The target was a DUF3168 domain-containing protein: MFEIKDNYLAAGDALTQLLEPLVMSQKLKKVYQANELSEVDERSQITPAAHVLYMGDMLADTAQGGNTSQIKQTWLVVLACRLSIHEGQAGELLVSLLNAIVGKFIAVDGQMLGPFVRVNSPIKPRFTKSHGYYPVAVSVQLRFKTS

The starting design was an 84-residue minibinder: GEEELEELIKGLSGEDKEILREIYKSMLQKLKFIKAIVASSGDKGENEEKTADLAMGVMQQIAQAYPKYAKYIFKIFNIVYAEV

Structure prediction before any mutation:
Amino acid sequence: MFEIKDNYLAAGDALTQLLEPLVMSQKLKKVYQANELSEVDERSQITPAAHVLYMGDMLADTAQGGNTSQIKQTWLVVLACRLSIHEGQAGELLVSLLNAIVGKFIAVDGQMLGPFVRVNSPIKPRFTKSHGYYPVAVSVQLRFKTS
Amino acid sequence: GEEELEELIKGLSGEDKEILREIYKSMLQKLKFIKAIVASSGDKGENEEKTADLAMGVMQQIAQAYPKYAKYIFKIFNIVYAEV
């Protein structure tokens, strides 16, 4: 189980790295994380895109002595497609996104982080005048030790 | 708004002010984006709760990336969340 050191949100970077092959294969144009300071609004976003958003954590277990916690973080990965351009492609992109992250591990700082387990998305697909948004929710179990 | 931000940061260096202005603008756009992706056809109370969860997630992702400014980022979040 991955042990958190200095970056409580290392799983966001892990998800971004797992999605990189989709960018290299041109299935996605961009992967956005909320920690990037670029201004991203619906009109200016580059699509197809994946948005990596942290949704919080839950205590999964506490080790004897109370200083070590097993936590479960929930992350939302939202596929964004422009309707006028990507109509009909969203299904294939969603399958590619799921295959890239669900059940996957990745090495972070010499430890394997994962697996990312698919969970019910708390957010339903959303369609605006210009875009479709297709949320996928994943959870990951991590260990956190207080000093 | 921007007036509240400028009052918050008025005593800081010019460099710190510029970074915090960028954080403010980025957070505002990201929280607007979150509201756009939360389904409006569901229960309003549930949509507000999910919006709050994701908004707090954005704040936490930014604070993790900019630990020097974490106290300001929390205050900026309160300003921005009230605007959206």

The site spanned a strand surface around the target's His51, Leu53 and Tyr133, with neighbouring loops. The binder's second helix lay against the target loop from Ala34 to Glu39 and reached Tyr133 and Arg126. Its third helix ran from the target's Pro122 across the strands to Asp6 and Leu9. All structures and binding effects here were computed predictions, not measurements.

We began with A39V/I62V, which was predicted to disfavor binding. In a binder loop, Val39 pressed against the target's Arg126, which alanine had only grazed. On the third helix, Val62 stayed as loosely placed by the target's Ala34 and Asn35 as isoleucine had been. These contacts did not explain the loss. The starting design remained the parent, the best design so far.

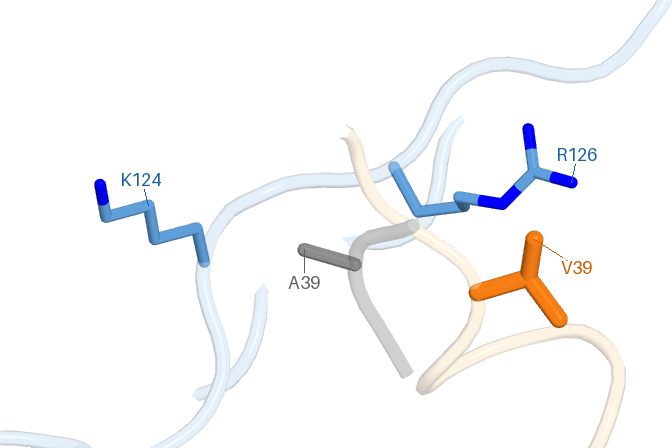
A39V beside the target's Lys124 and Arg126, with the old side chain gray, the new one orange and target residues blue. Dashes in these pictures mark polar contacts in a single prediction; a bond that most other predictions lack is treated as absent in the text.

Next came E22A/K25R/Q64E, and predicted binding worsened sharply. No reliable bound arrangement emerged. In the parent, Lys25 had rested on the target's Glu39, and Gln64 had hydrogen-bonded to the backbone of the target's Asp6. A negative charge near that aspartate may have been unwelcome, although no substitution was tested alone.

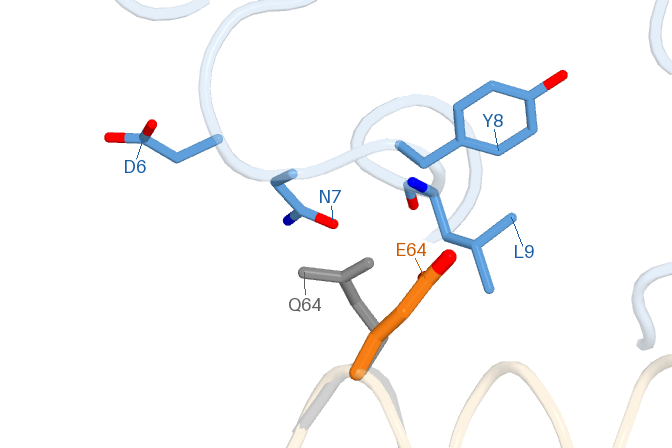
Q64E laid onto the parent's pose, near the target's Asp6, Asn7, Tyr8 and Leu9.

With E22K/Q61R/I62L, binding was expected to increase relative to the parent. On the third helix, Arg61 gave up glutamine's hydrogen bond to the target's Tyr54 backbone, but made one to Gln33 and added packing against Asn35 and Trp75. Arginine's long stem and polar tip plausibly suited this mixed surface. The binder's Leu62 also settled against Asn35, while its Lys22 stayed peripheral. All three substitutions were carried forward.

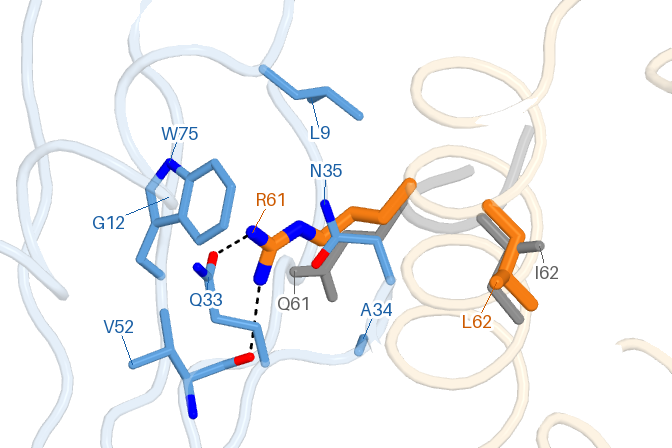
Q61R/I62L among the target's Leu9, Gln33, Asn35, Val52 and Trp75.

Relative to this new parent, A36L/R61Q gave an equivalent binder in the prediction. On the second helix, Leu36 kept alanine's backbone hydrogen bond to the target's Arg126 and reached Glu42, Thr128 and Tyr133. The binder's Gln61, meanwhile, let go of the target's Gln33. A gain and a loss may have cancelled, and neither substitution was kept.

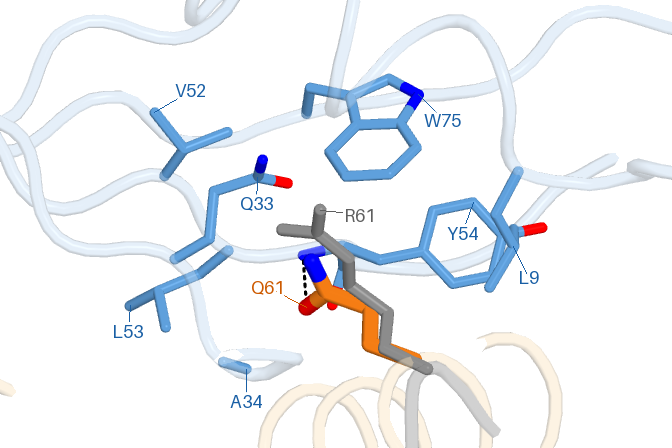
R61Q beside the target's Leu9, Gln33, Tyr54 and Trp75.

K30E/I37V, within the binder's second helix, strongly disfavored modelled binding. The variant could not be placed with confidence. The parent's Lys30 had hydrogen-bonded to the target's Glu36 backbone, in an acidic loop that would probably repel glutamate. Its Ile37 had lain against the target's Ile123 and Tyr133, which the shorter valine might struggle to reach.

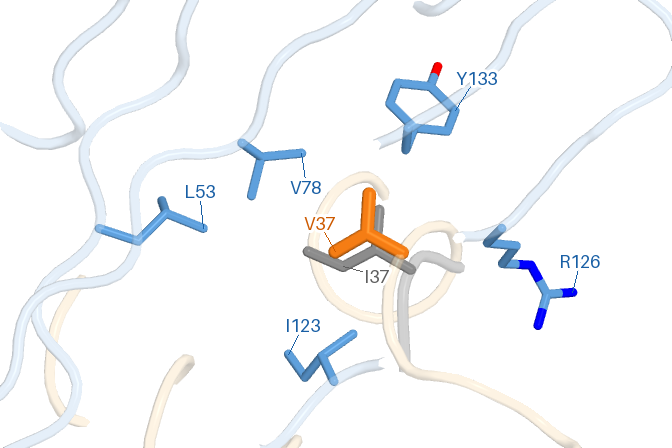
I37V near the target's Val78, Ile123 and Tyr133.

The sixth round concerned S40P/Q60M, and predicted binding held. The binder's Pro40 stayed at the fringe, while its Met60 leaned on the target's Tyr54. Nearby, the binder's Arg61 left that tyrosine and formed a salt bridge with the target's Asp13. This looked like an even exchange, and the parent stayed.

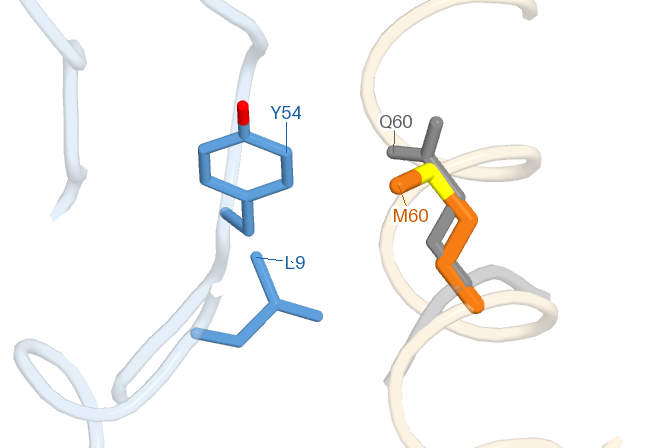
Q60M beside the target's Leu9 and Tyr54.

Once I23M/S26W/A36Y was introduced, binding was expected to fall far below the parent's. Met23 still met the target's Leu37, and both new aromatic rings found packing partners. But Trp26 lost serine's hydrogen bond to the target's Glu36 backbone, and the binder's Lys25 and Gln29 came off the target's Glu39. The added bulk may have spoiled the second helix's fit along that loop.

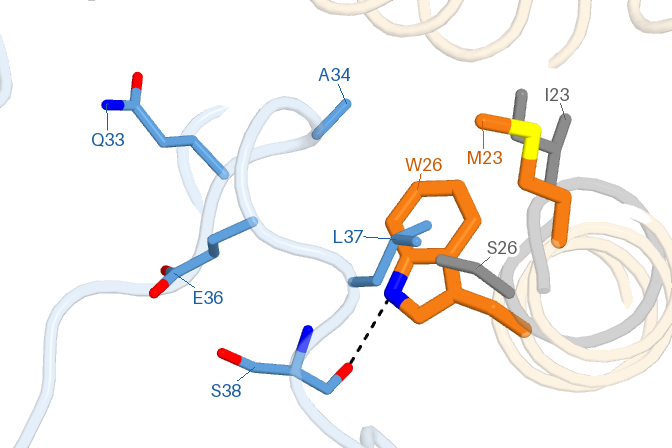
S26W/I23M against the target's Ala34, Glu36, Leu37 and Ser38.

Compared with the parent, A36V/V58P made a much poorer predicted binder, with no dependable pose. Val58 had sat within the third helix, against the target's Ala34. Proline cannot donate a helical backbone hydrogen bond, and valine at binder position 36 favors helices less than alanine, so both contact helices may have suffered.

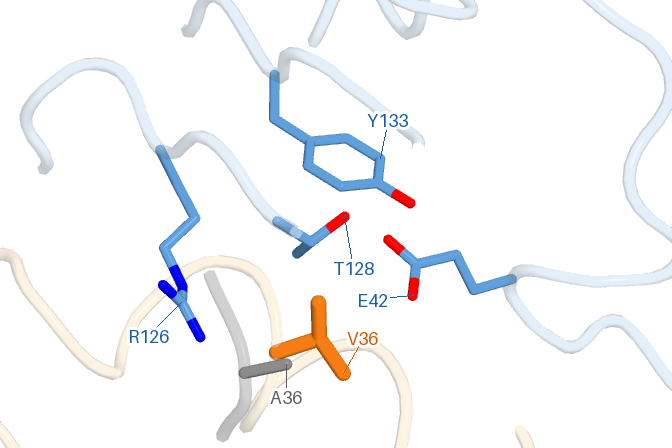
A36V near the target's Glu42, Arg126, Thr128 and Tyr133.

I37D/L54W, on the binding face, was computed to disfavor binding heavily. No convincing complex formed. The parent's Ile37 had covered the target's Ile123 and Tyr133, and its Leu54 had nestled among the target's Leu53, Met55 and Leu76. Burying a charge on this greasy surface, or crowding it with tryptophan, could each have been costly.

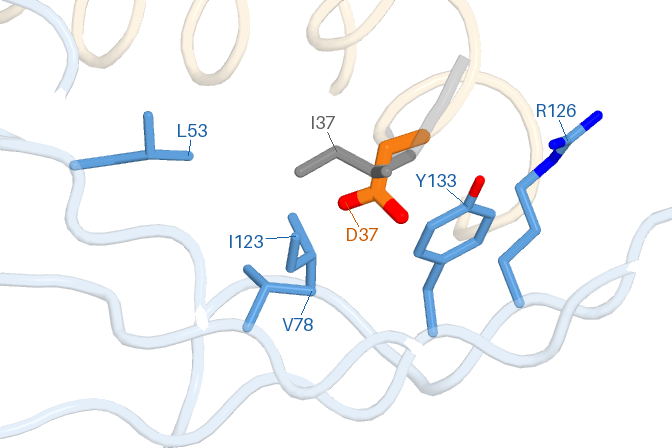
I37D laid onto the parent's pose, among the target's Leu53, Val78, Ile123 and Tyr133.

Then came I23V/Q29N/K30S, and modelled binding worsened. Along the second helix, Val23 kept touching the target's Leu37, and Asn29 traded packing on the target's Glu39 for a hydrogen bond to its backbone and contact with Val40 and Asp41. Ser30, however, lost lysine's hold on the target's Ala34 and Glu36. That missing reach perhaps outweighed the gains.

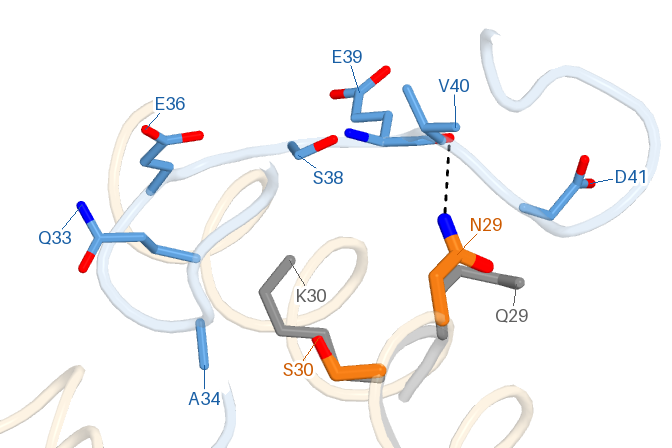
Q29N/K30S along the target's Ala34, Glu36, Glu39, Val40 and Asp41.

With L62I/I79T, binding was expected to stay level with the parent. Ile62 only brushed the target's Asn35, where leucine had packed, and position 79 on the fourth helix made no lasting target contact either way. The Asn35 contact therefore seemed a minor one. The parent was retained.

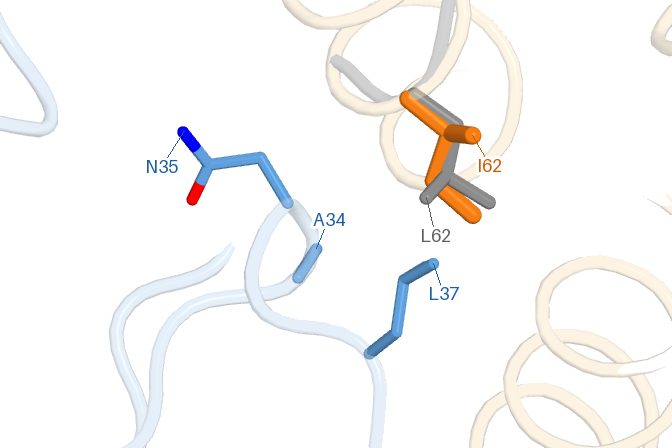
L62I beside the target's Ala34, Asn35 and Leu37.

Relative to the parent, K25N/F33T/V58Y was predicted to make a far poorer binder, and its placement was uncertain. Threonine removed the ring with which the binder's Phe33 had met the target's His51 and Tyr133. Asparagine removed a positive charge beside the target's Glu39, and tyrosine added bulk opposite Ala34. Any of these could have contributed.

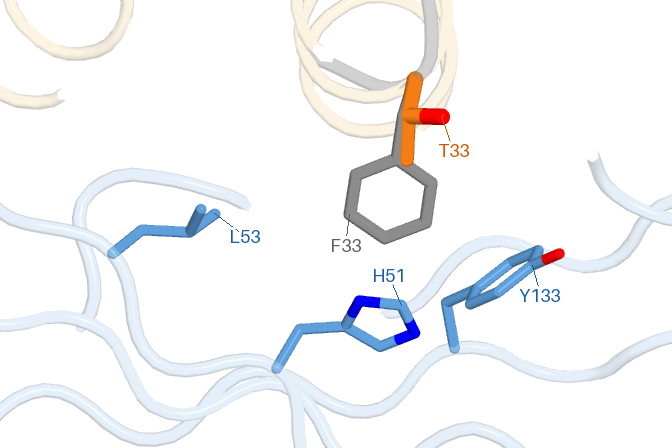
F33T laid onto the parent's pose, by the target's His51, Leu53 and Tyr133.

D53V/V58F, within the third helix, strongly disfavored predicted binding. Both positions kept their target partners, Met55 and Ala34 respectively. Yet the binder's Ser26 and Lys30 lost their hydrogen bonds to the target's Glu36 backbone, and Lys30 also left Ala34. One reading was that phenylalanine wedged this loop away from the second helix.

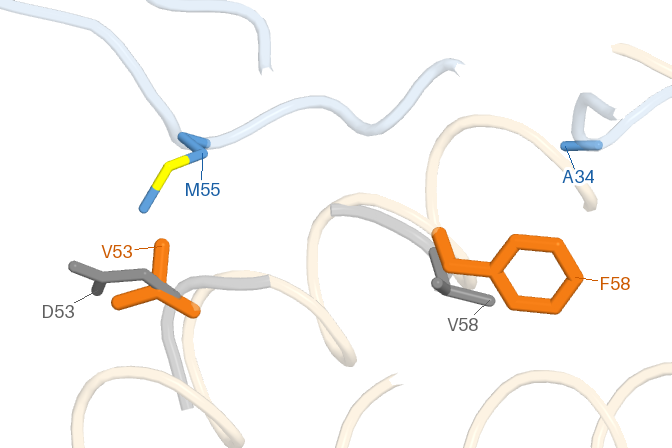
D53V/V58F against the target's Met55 and Ala34.

For F33H/A36N/L54V, computed binding worsened greatly, leaving no trustworthy pose to inspect. Histidine offered a smaller, more polar ring to the target's His51 and Tyr133, asparagine added polarity near Arg126, and valine had less reach toward Leu53, Met55 and Leu76. Together they probably thinned the hydrophobic centre of the interface.

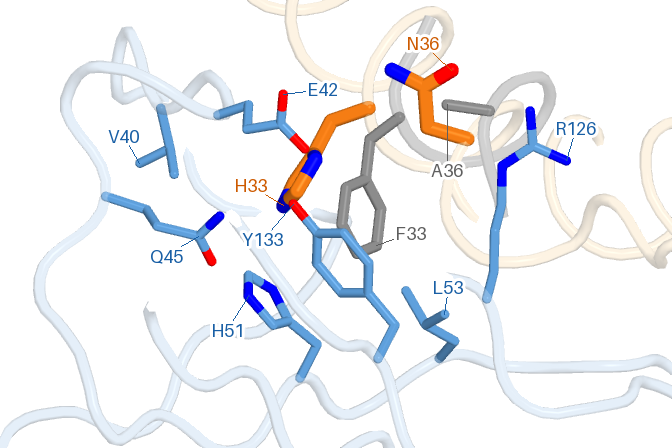
F33H/A36N near the target's Glu42, His51, Arg126 and Tyr133.

Once A36L/K50L was made, binding was expected to rise above the parent's. Leu36 again reached the target's Glu42, Thr128 and Tyr133, though without the backbone bond to Arg126. On the third helix, Leu50 stayed against the target's Pro122 but lost lysine's hydrogen bond there and its contact with Met55. The binder's Arg61 also gained a salt bridge to the target's Asp13. Better nonpolar packing may have repaid the lost bonds, and the pair entered the parent together.

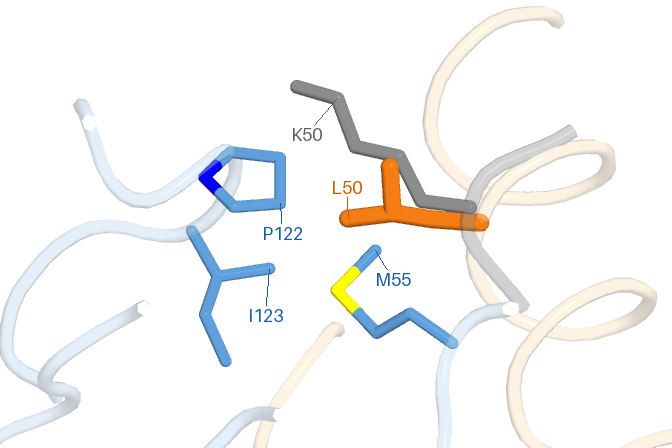
K50L beside the target's Met55, Pro122 and Ile123.

Against that parent, L36P/A39Y made a much weaker binder in the prediction. Pro36 lost the target's Thr128, Tyr39 lost alanine's backbone hydrogen bond to the target's Arg126, and the binder's Ile37 slipped off the target's Ile123. Proline may have distorted the end of the second helix, though tyrosine's share could not be separated.

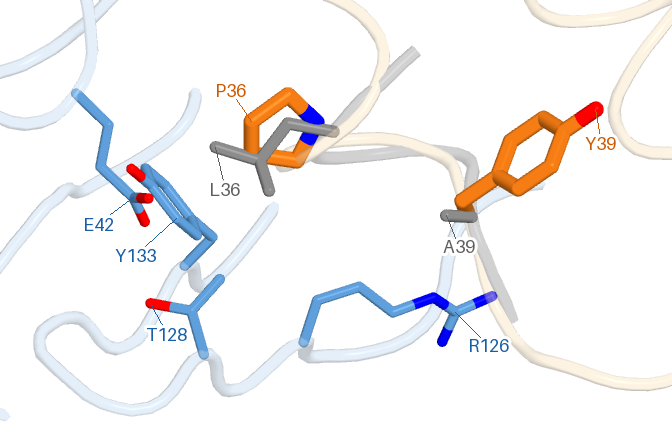
L36P/A39Y by the target's Glu42, Arg126, Thr128 and Tyr133.

L50K/R61K/Q64K, along the third helix, was predicted to disfavor binding severely. Lys50 recovered its earlier contacts, and Lys64 preserved those of glutamine. Lys61 kept the salt bridge to the target's Asp13 but shed packing on Gly12, Gln33, Tyr54 and Trp75. That loss, the removal of leucine or the extra positive charge might have mattered.

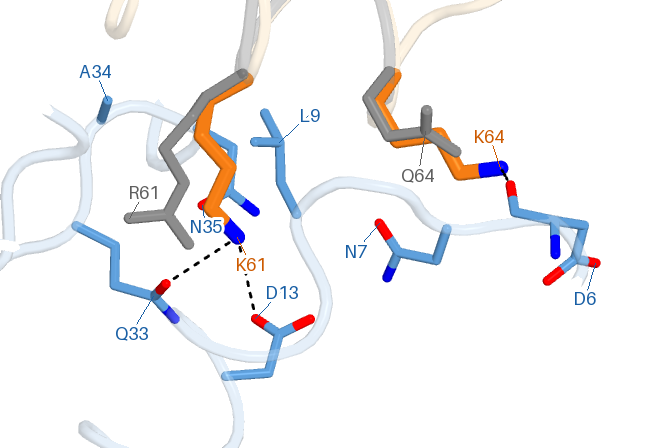
R61K/Q64K among the target's Asp6, Asn7, Asp13 and Gln33.

We then turned to F33M/R61H, where predicted binding held. Met33 kept the target's Tyr133 and exchanged His51 for Asp41. His61 lacked the salt bridge but still lay against the target's Gln33 and Trp75, suggesting that packing there counted for more than charge. The parent stayed.

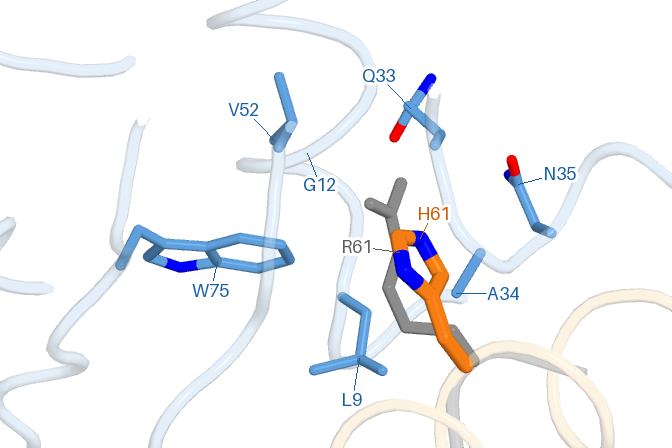
R61H beside the target's Leu9, Gln33, Asn35 and Trp75.

The best design overall carried E22K/A36L/K50L/Q61R/I62L and was predicted to bind far better than the start, with a confidently modelled interface: GEEELEELIKGLSGEDKEILRKIYKSMLQKLKFIKLIVASSGDKGENEELTADLAMGVMQRLAQAYPKYAKYIFKIFNIVYAEV

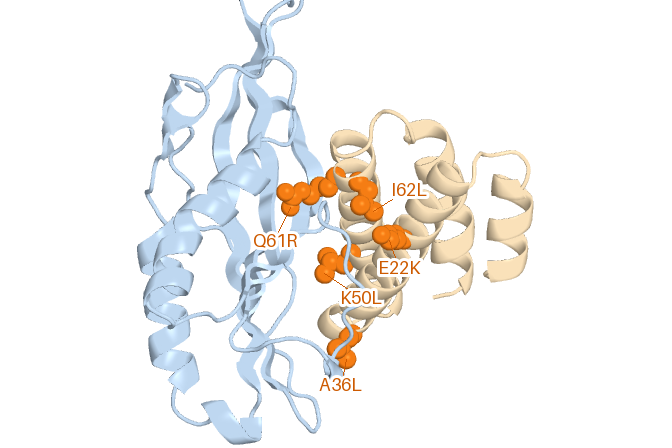
The final complex, with the target pale blue, the binder pale orange and side chains that differ from the start as orange spheres.

So what did this target want? The predictions favored a hydrophobic centre, with the binder's Phe33, Leu36 and Ile37 around the target's Tyr133, Leu54 on the strands, Leu50 by the target's Pro122 and a compact Val58 against the target's Ala34. They favored a small Ser26 and a long Lys30, both hydrogen-bonding to the target's acidic loop. At binder position 61, they favored a broad polar side chain such as arginine, reaching the target's Gln33 and Trp75. Histidine there, paired with methionine at 33, was tolerated.

The warnings all came from combined substitutions, so each remained an inference. On the binder, the predictions argued against proline within the contact helices, large rings at 26, 54 or 58, acidic residues at 30, 37 or 64, and smaller or more polar side chains in the hydrophobic centre.